The target is a DsrE/DsrF/DsrH-like protein from Micrococcales: MSDLKIAVVILETLENNNARVYRGLKTALEFKAAGDDVIVMFDGSGVETLAKIADAGHPMNGLISALGDTIIGACEFCAKSHKVFEPIRDGGFPLLSDNGGEASVRKLVVDGYQIMNF

The starting design is a 63-residue minibinder: MSFEDFSEEDRRLVRAFEDFLEQNGGSDEEFFAFAMEIYEENGPWSPEFAEYYNRIFEEYFLS

Here is the predicted structure of the unmutated complex.
């Protein structure tokens, strides 16, 4: 029954809309709790979000811990251009570069994931 | 860690969260908006306060 394949892509920043970030992460948790194949990826400006919430003292850090290995990483090109490459790497998150240095959303669709952007 | 073991500043934050929860009934979106306000004004949080916060978050919103 719980065989959905969902990719939650976080594009939003905390500064612009922290509620949208929260909704995306909670949505991913709903799918995880149901036993679905859910992954979370941080892309675009959302790489800044990962860099901030990966800090153990951040109010949303508990969501990161609960999501665990469903977080597959962040776009590498975006992390460099947004100047958060080192915090993401040092936090232990993969940096995704399979689309010419960027994370590939097309690859996720090819792999059967439905994409939900936040 | 008991309430008495928190610094004076951390005790103020604990009271602020407890007062918010008593007044607002625990909507998770409103709780997060309040937590973000406090973090922006007082962060980064101490390790002791962060542990307290994460425990109440888990009890109310992730379980």

The site on the target combines helical residues N18, Y22, R23, K26, L29, M60, G62, L63 and A66 with a loop made of D55, A56, G57, H58 and P59. All structures and outcomes here are computed predictions, and none has been measured. Each mutant is built on the best design so far, called the baseline, and compared with it.

## Mutant 1: F57L

The starting design cannot be placed on the target with confidence, so F57, in the binder's third helix, has no assignable partners. Swapping it for leucine leaves the prediction essentially unchanged. The smaller hydrophobic side chain yields no reliable pose either, and the starting design remains the baseline.

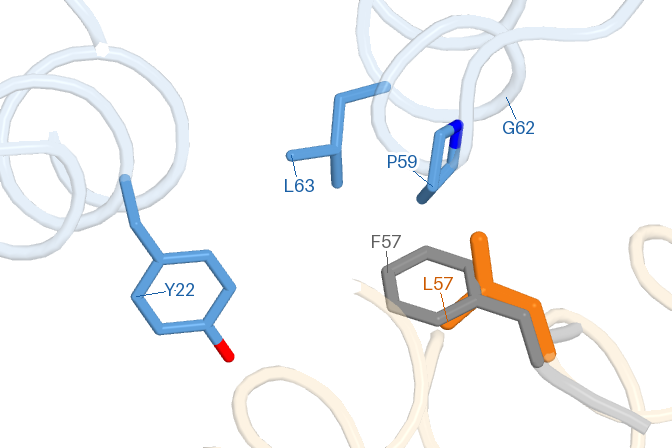
The F57L swap, with the old side chain in gray, the new one in orange, and target residues Y22, P59, G62 and L63 in blue. Only one of the repeated predictions is pictured each time, with dashes for its possible hydrogen bonds; some don't hold up in repeat predictions, and the text doesn't count them.

## Mutant 2: Y39D/F57N

Two binder aromatics with no established contacts, Y39 in helix 2 and F57, become small polar residues. The predicted effect is negative, and the pair is dropped. With the pose still uncertain, contacts cannot explain the result or apportion it between the swaps.

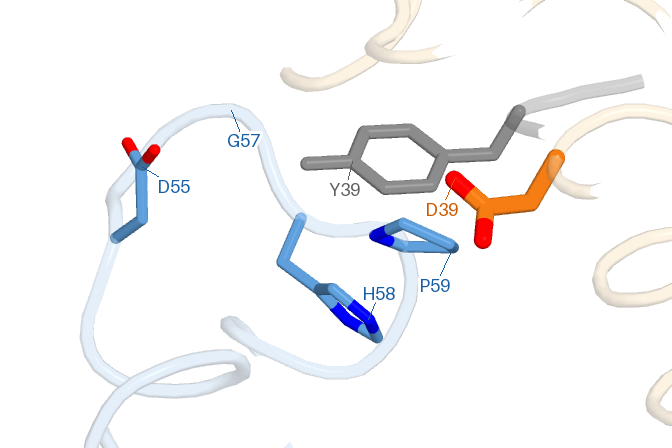
The Y39D swap beside target residues D55, G57, H58 and P59.

## Mutant 3: F57Y

Binder F57, still without defined partners, becomes tyrosine, which adds a hydroxyl to the ring. The mutant comes out ahead in the prediction and becomes the baseline. A credible pose now appears, in which Y57 lies against target Y22 and L63 and hydrogen-bonds to Y22. Since neither phenylalanine nor leucine achieves this, the position probably benefits from a ring with a polar tip.

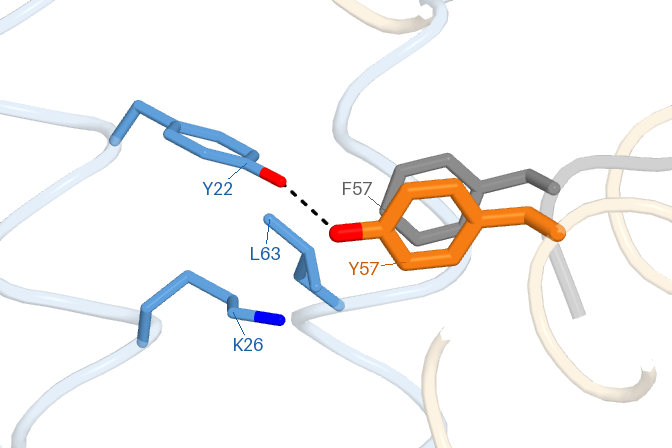
The F57Y swap with target residues Y22, K26 and L63.

## Mutant 4: D28S/F32M

In binder helix 2, D28 touches and hydrogen-bonds to target Y22 and forms a salt bridge with K26, while F32 rests on target Y22 and M60. Swapping them for serine and methionine brings a predicted gain, and both are carried forward.

S28 keeps the Y22 interactions without the salt bridge, and M32 adds target P59 to the old ring's partners. Elsewhere, binder M36 gains contact with target N18 and M60, and binder Y53 bonds to the P59 backbone, although binder P44 and W45 let go of target G57. Flexible methionine may let the helix settle more snugly, but neither swap is tested alone.

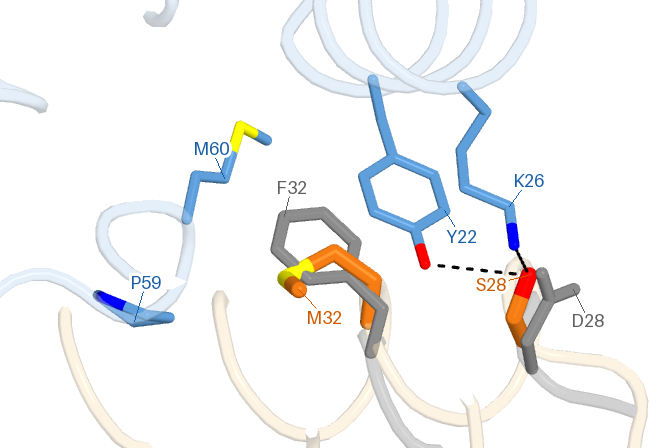
The F32M and D28S swaps among target residues Y22, K26, P59 and M60.

## Mutant 5: E29D/Y53I

Binder E29 leans on target Y22 and pairs with the positive charge of R23. Binder Y53, in helix 3, covers target P59 and hydrogen-bonds to its backbone. With aspartate and isoleucine in their places, the mutant underperforms badly in silico and is discarded.

D29 still touches Y22 but loses the salt bridge, and I53 makes no lasting contact. Binder N54 also loses its bond to the target A56 backbone. New contacts from binder S28 and A50 apparently fail to compensate, and either swap could be responsible.

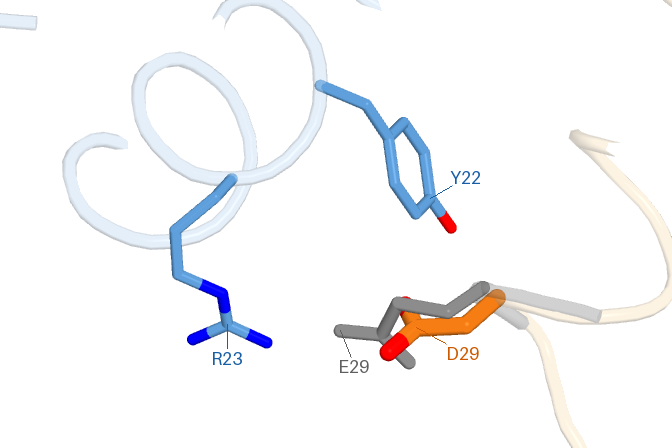
The E29D swap next to target residues Y22 and R23.

## Mutant 6: M36L

M36, in binder helix 2, nestles among target N18, H58, P59 and M60. Swapping it for leucine is expected to hurt, so methionine stays. L36 retains N18 and P59 but misses H58 and M60. Both residues are hydrophobic, which suggests that the reach of the unbranched chain is what matters.

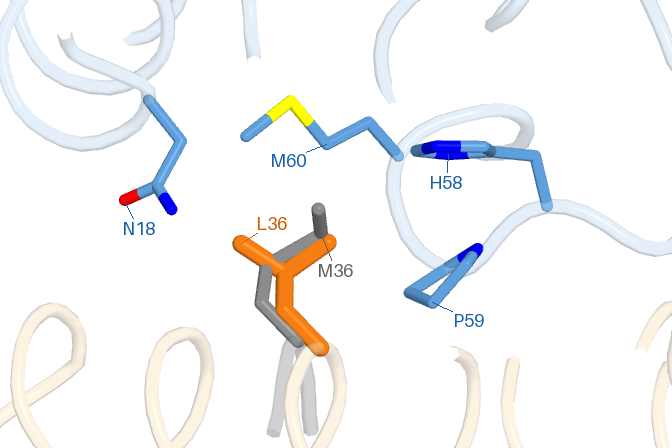
The M36L swap with target residues N18, H58, P59 and M60.

## Mutant 7: M36Q

The same methionine, spanning target N18 and H58 through M60, now becomes glutamine, which is similar in length but polar. The result is a large predicted loss, and the baseline holds. Q36 touches only N18, to which it hydrogen-bonds. Binder W45 regains target G57, while binder N54 releases target A56. The new bond at position 36 seems a poor trade for nonpolar packing.

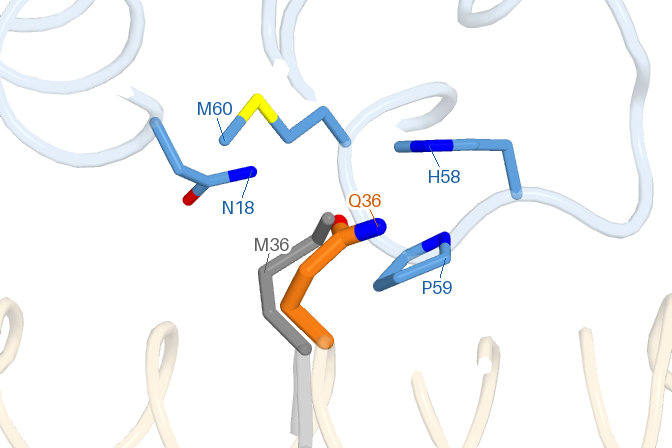
The M36Q swap facing target residues N18, H58, P59 and M60.

## Mutant 8: M32L

Leucine replaces binder M32, which bridges target Y22, P59 and M60. This mutant falls far behind in the prediction and is set aside. It no longer has a dependable pose, so its contacts cannot be read. Phenylalanine and methionine both support a pose here, so leucine's shorter, branched shape is a likelier cause than any lack of hydrophobicity.

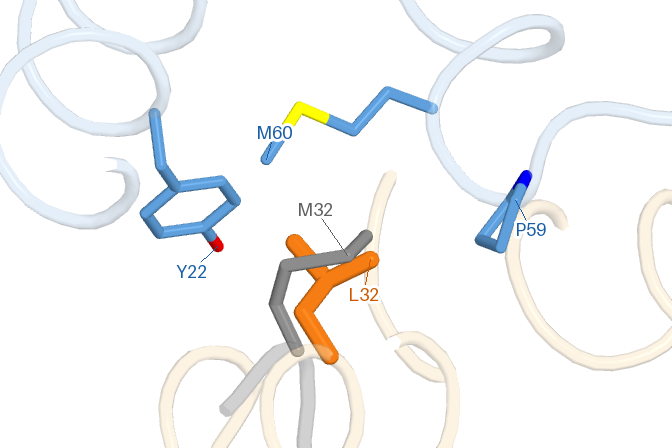
The M32L swap beside target residues Y22, P59 and M60.

## Mutant 9: W45F

W45, in a binder loop, touches target P59. Trimming it to phenylalanine has a positive predicted effect, and this mutant becomes the baseline. F45 keeps P59, rests against target G57 and forms a backbone-to-backbone hydrogen bond with it. Binder A35 now meets P59 and binder P44 meets G57, though the bond from binder N54 to target A56 is lost. The smaller ring plausibly lets the two loops draw together.

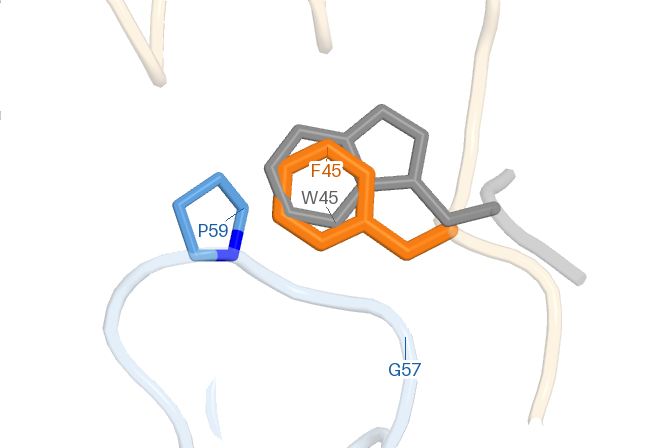
The W45F swap with target residues G57 and P59.

## Mutant 10: S28E/F45Q

Binder S28, hydrogen-bonded to target Y22, becomes glutamate, and binder F45, which sits on target G57 and P59, becomes glutamine. The predicted effect is strongly negative, and neither swap is kept.

E28 preserves the Y22 bond and adds a salt bridge to target K26, but Q45 has no stable partner. Binder P44 leaves G57 and binder Y57 leaves Y22, while binder N54 and L62 pick up target A56 and G62. Losing the loop contacts may outweigh the new charge pair, although the two swaps cannot be separated.

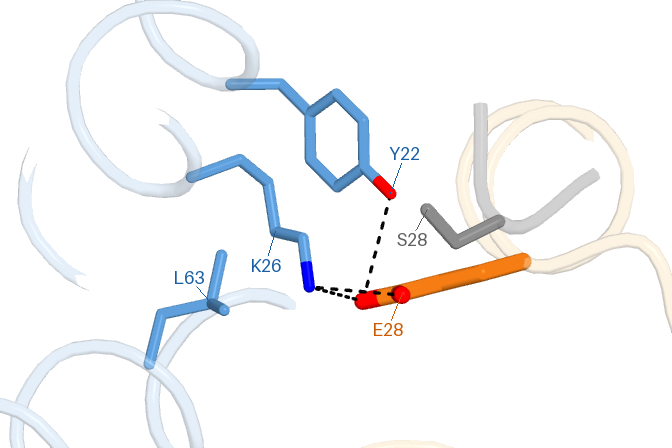
The S28E swap near target residues Y22, K26 and L63.

## Mutant 11: R11Q/E30I

Neither R11 in binder helix 1 nor E30 in helix 2 makes sustained contact with the target. With glutamine and isoleucine at these positions, the mutant outperforms the baseline in silico and takes its place. The new residues stay off the target too, so contacts do not explain the gain. An effect on the binder's own fold or charge is possible, from either swap or both.

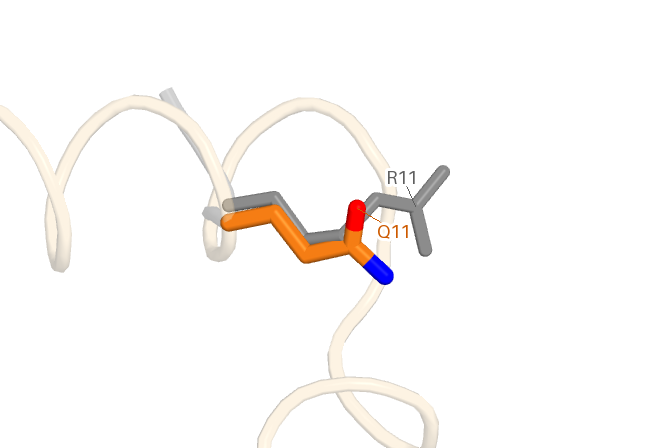
The R11Q swap, with no target residue near enough to draw.

## Mutant 12: P44N

Binder loop residue P44, which lies against target G57, is swapped for asparagine. A predicted loss follows, and proline is retained. N44 still touches G57 and even adds a hydrogen bond to target D55. Proline restricts backbone motion, so its value may lie in holding the loop in shape.

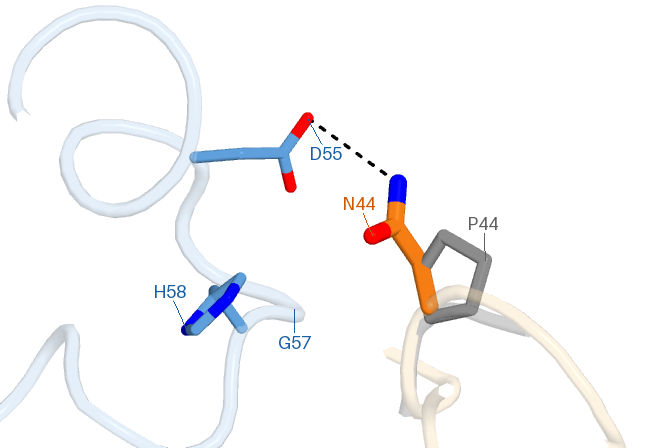
The P44N swap alongside target residues D55, G57 and H58.

## Mutant 13: F31M

F31, in binder helix 2, has no persistent target partner. Replacing it with methionine is expected to hurt considerably, and the swap is rejected. M31 also stays clear of the target, yet binder Y53 loses its hydrogen bond to the target P59 backbone. The phenylalanine may brace the binder internally and so position residues that do reach the interface.

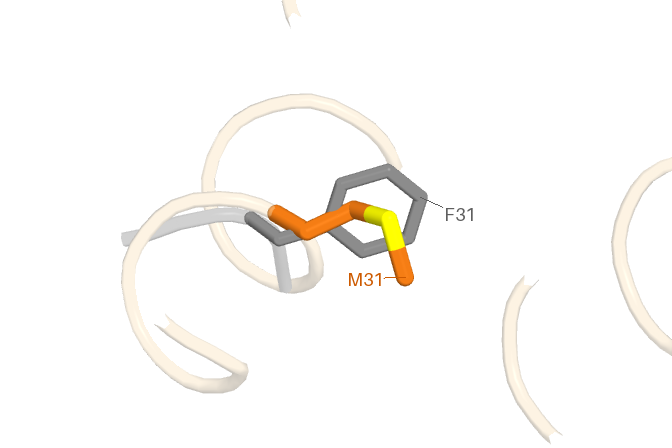
The F31M swap, with no target residue within drawing distance.

## Mutant 14: E29P/E40L

Proline replaces binder E29, the partner of target Y22 and R23, and leucine replaces binder E40, which only grazes target N18. The pair comes out far behind in the prediction, leaving the baseline as it is.

P29 touches Y22 but cannot form the salt bridge, L40 has no regular contact, and binder Y57 disengages from Y22. Proline may also disturb helix 2. As in mutant 5, losing the R23 pairing accompanies a large setback, but a second swap again clouds the cause.

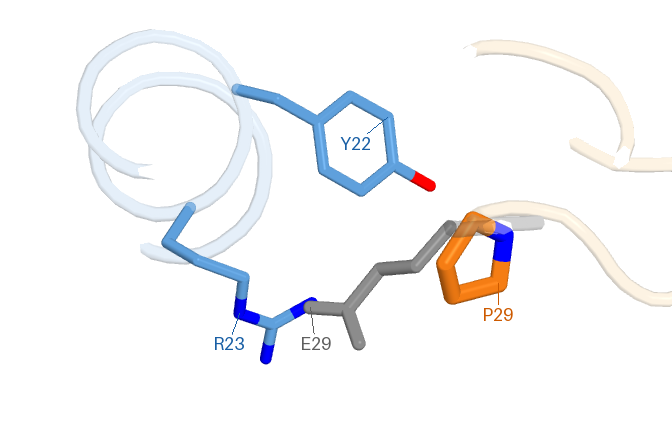
The E29P swap with target residues Y22 and R23.

## Mutant 15: Y53I

Binder Y53, which lies on target P59 and bonds to its backbone, now becomes isoleucine with no accompanying swap. The predicted loss is large, so tyrosine stays. I53 loses both interactions, presumably because it lacks the reach and the hydroxyl. This swap could therefore account for much of mutant 5's result, leaving the cost of E29D unknown.

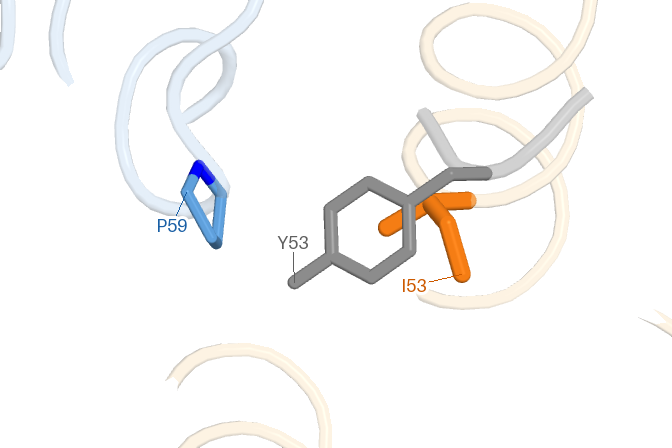
The Y53I swap next to target residue P59.

## Mutant 16: F45L

Leucine takes the place of binder F45, which contacts target G57 and P59. The mutant underperforms by a wide margin in silico and is not kept. L45 holds on to G57, backbone bond included, but no longer reaches P59. The backbone bond thus seems insufficient, and of the side chains tried, a single aromatic ring appears to fit best.

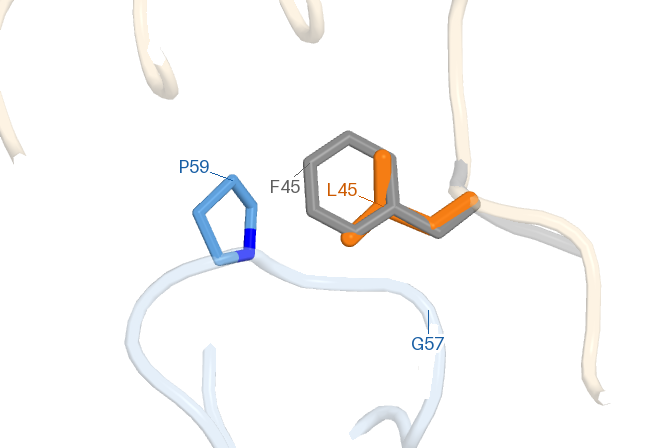
The F45L swap beside target residues G57 and P59.

## Mutant 17: M32R/M36S

Binder M32 and M36 together cover target N18, Y22, H58, P59 and M60. Swapping them for arginine and serine has a sharply negative predicted effect, and the baseline stands. No trustworthy pose remains. A charged residue and a small polar one probably cannot replace the nonpolar center of the interface, though their separate effects are unknown.

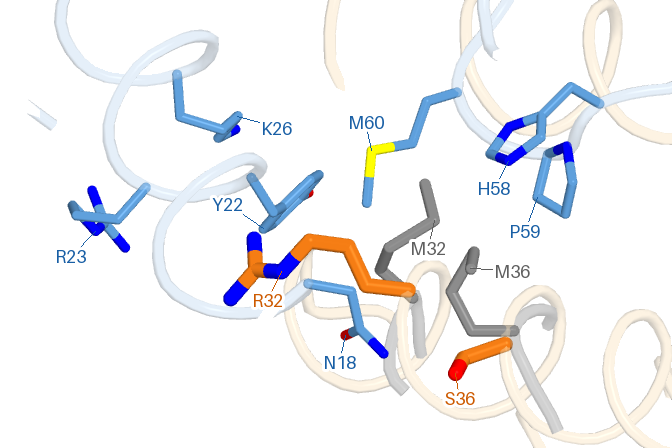
The M32R/M36S mutant laid onto the earlier design's pose, with target residues N18, Y22, R23, K26, H58, P59 and M60.

## Mutant 18: M36Q

Glutamine is tried again at binder M36, which still contacts target N18, H58, P59 and M60 in a baseline that has since acquired R11Q/E30I/W45F. The mutant comes out behind in the prediction and is dropped. Q36 touches only N18, this time without a hydrogen bond. The penalty is milder than in mutant 7, but again points to lost nonpolar packing.

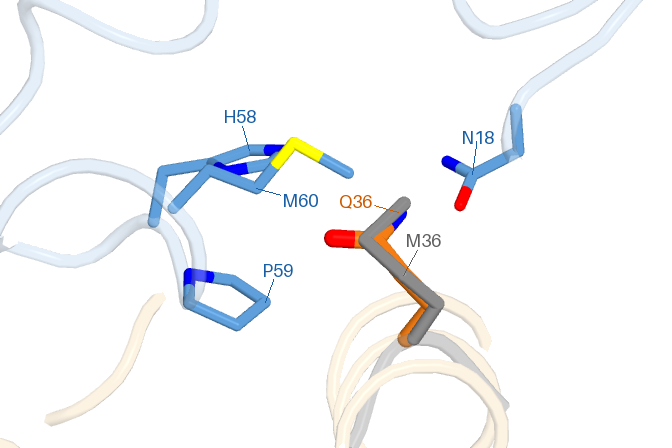
The M36Q swap among target residues N18, H58, P59 and M60.

## What the target wants

The best design is mutant 11, which carries R11Q/D28S/E30I/F32M/W45F/F57Y. It comes out far ahead of the start in the prediction, and its interface is modelled with confidence.

Its sequence is: MSFEDFSEEDQRLVRAFEDFLEQNGGSSEIFMAFAMEIYEENGPFSPEFAEYYNRIYEEYFLS

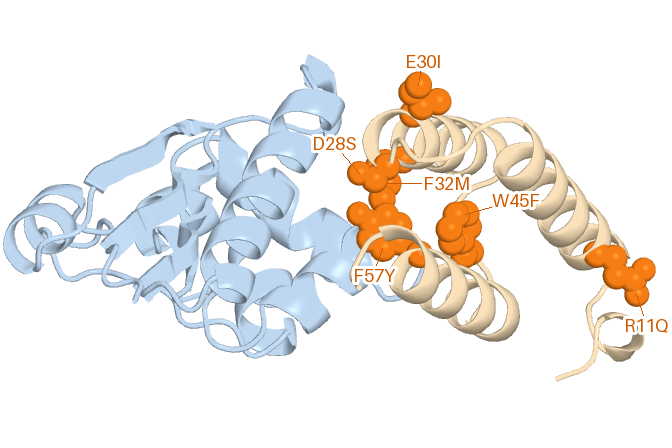
The whole final complex, with the target in pale blue, the binder in pale orange, and side chains that differ from the start as orange spheres.

The predictions favor a binder that surrounds target P59 with nonpolar side chains while also holding target Y22. At the center, binder positions 32 and 36 do best with long, flexible methionines that reach both P59 and M60, with binder A35 and Y39 adding cover on P59. Tyrosines at binder positions 53 and 57 combine packing with hydrogen bonds, to the P59 backbone and to Y22 respectively. In the binder loop, proline at 44 and phenylalanine at 45 are preferred against target G57. Binder S28 and E29 supply polar partners for target Y22 and R23, though the evidence for them comes only from paired swaps.

The predictions disfavor leucine at binder positions 32, 36 and 45, isoleucine at 53, and polar residues in place of the central methionines. They also argue for keeping binder F31, although it makes no direct contact, and against giving up packing or loop rigidity for an extra hydrogen bond or salt bridge.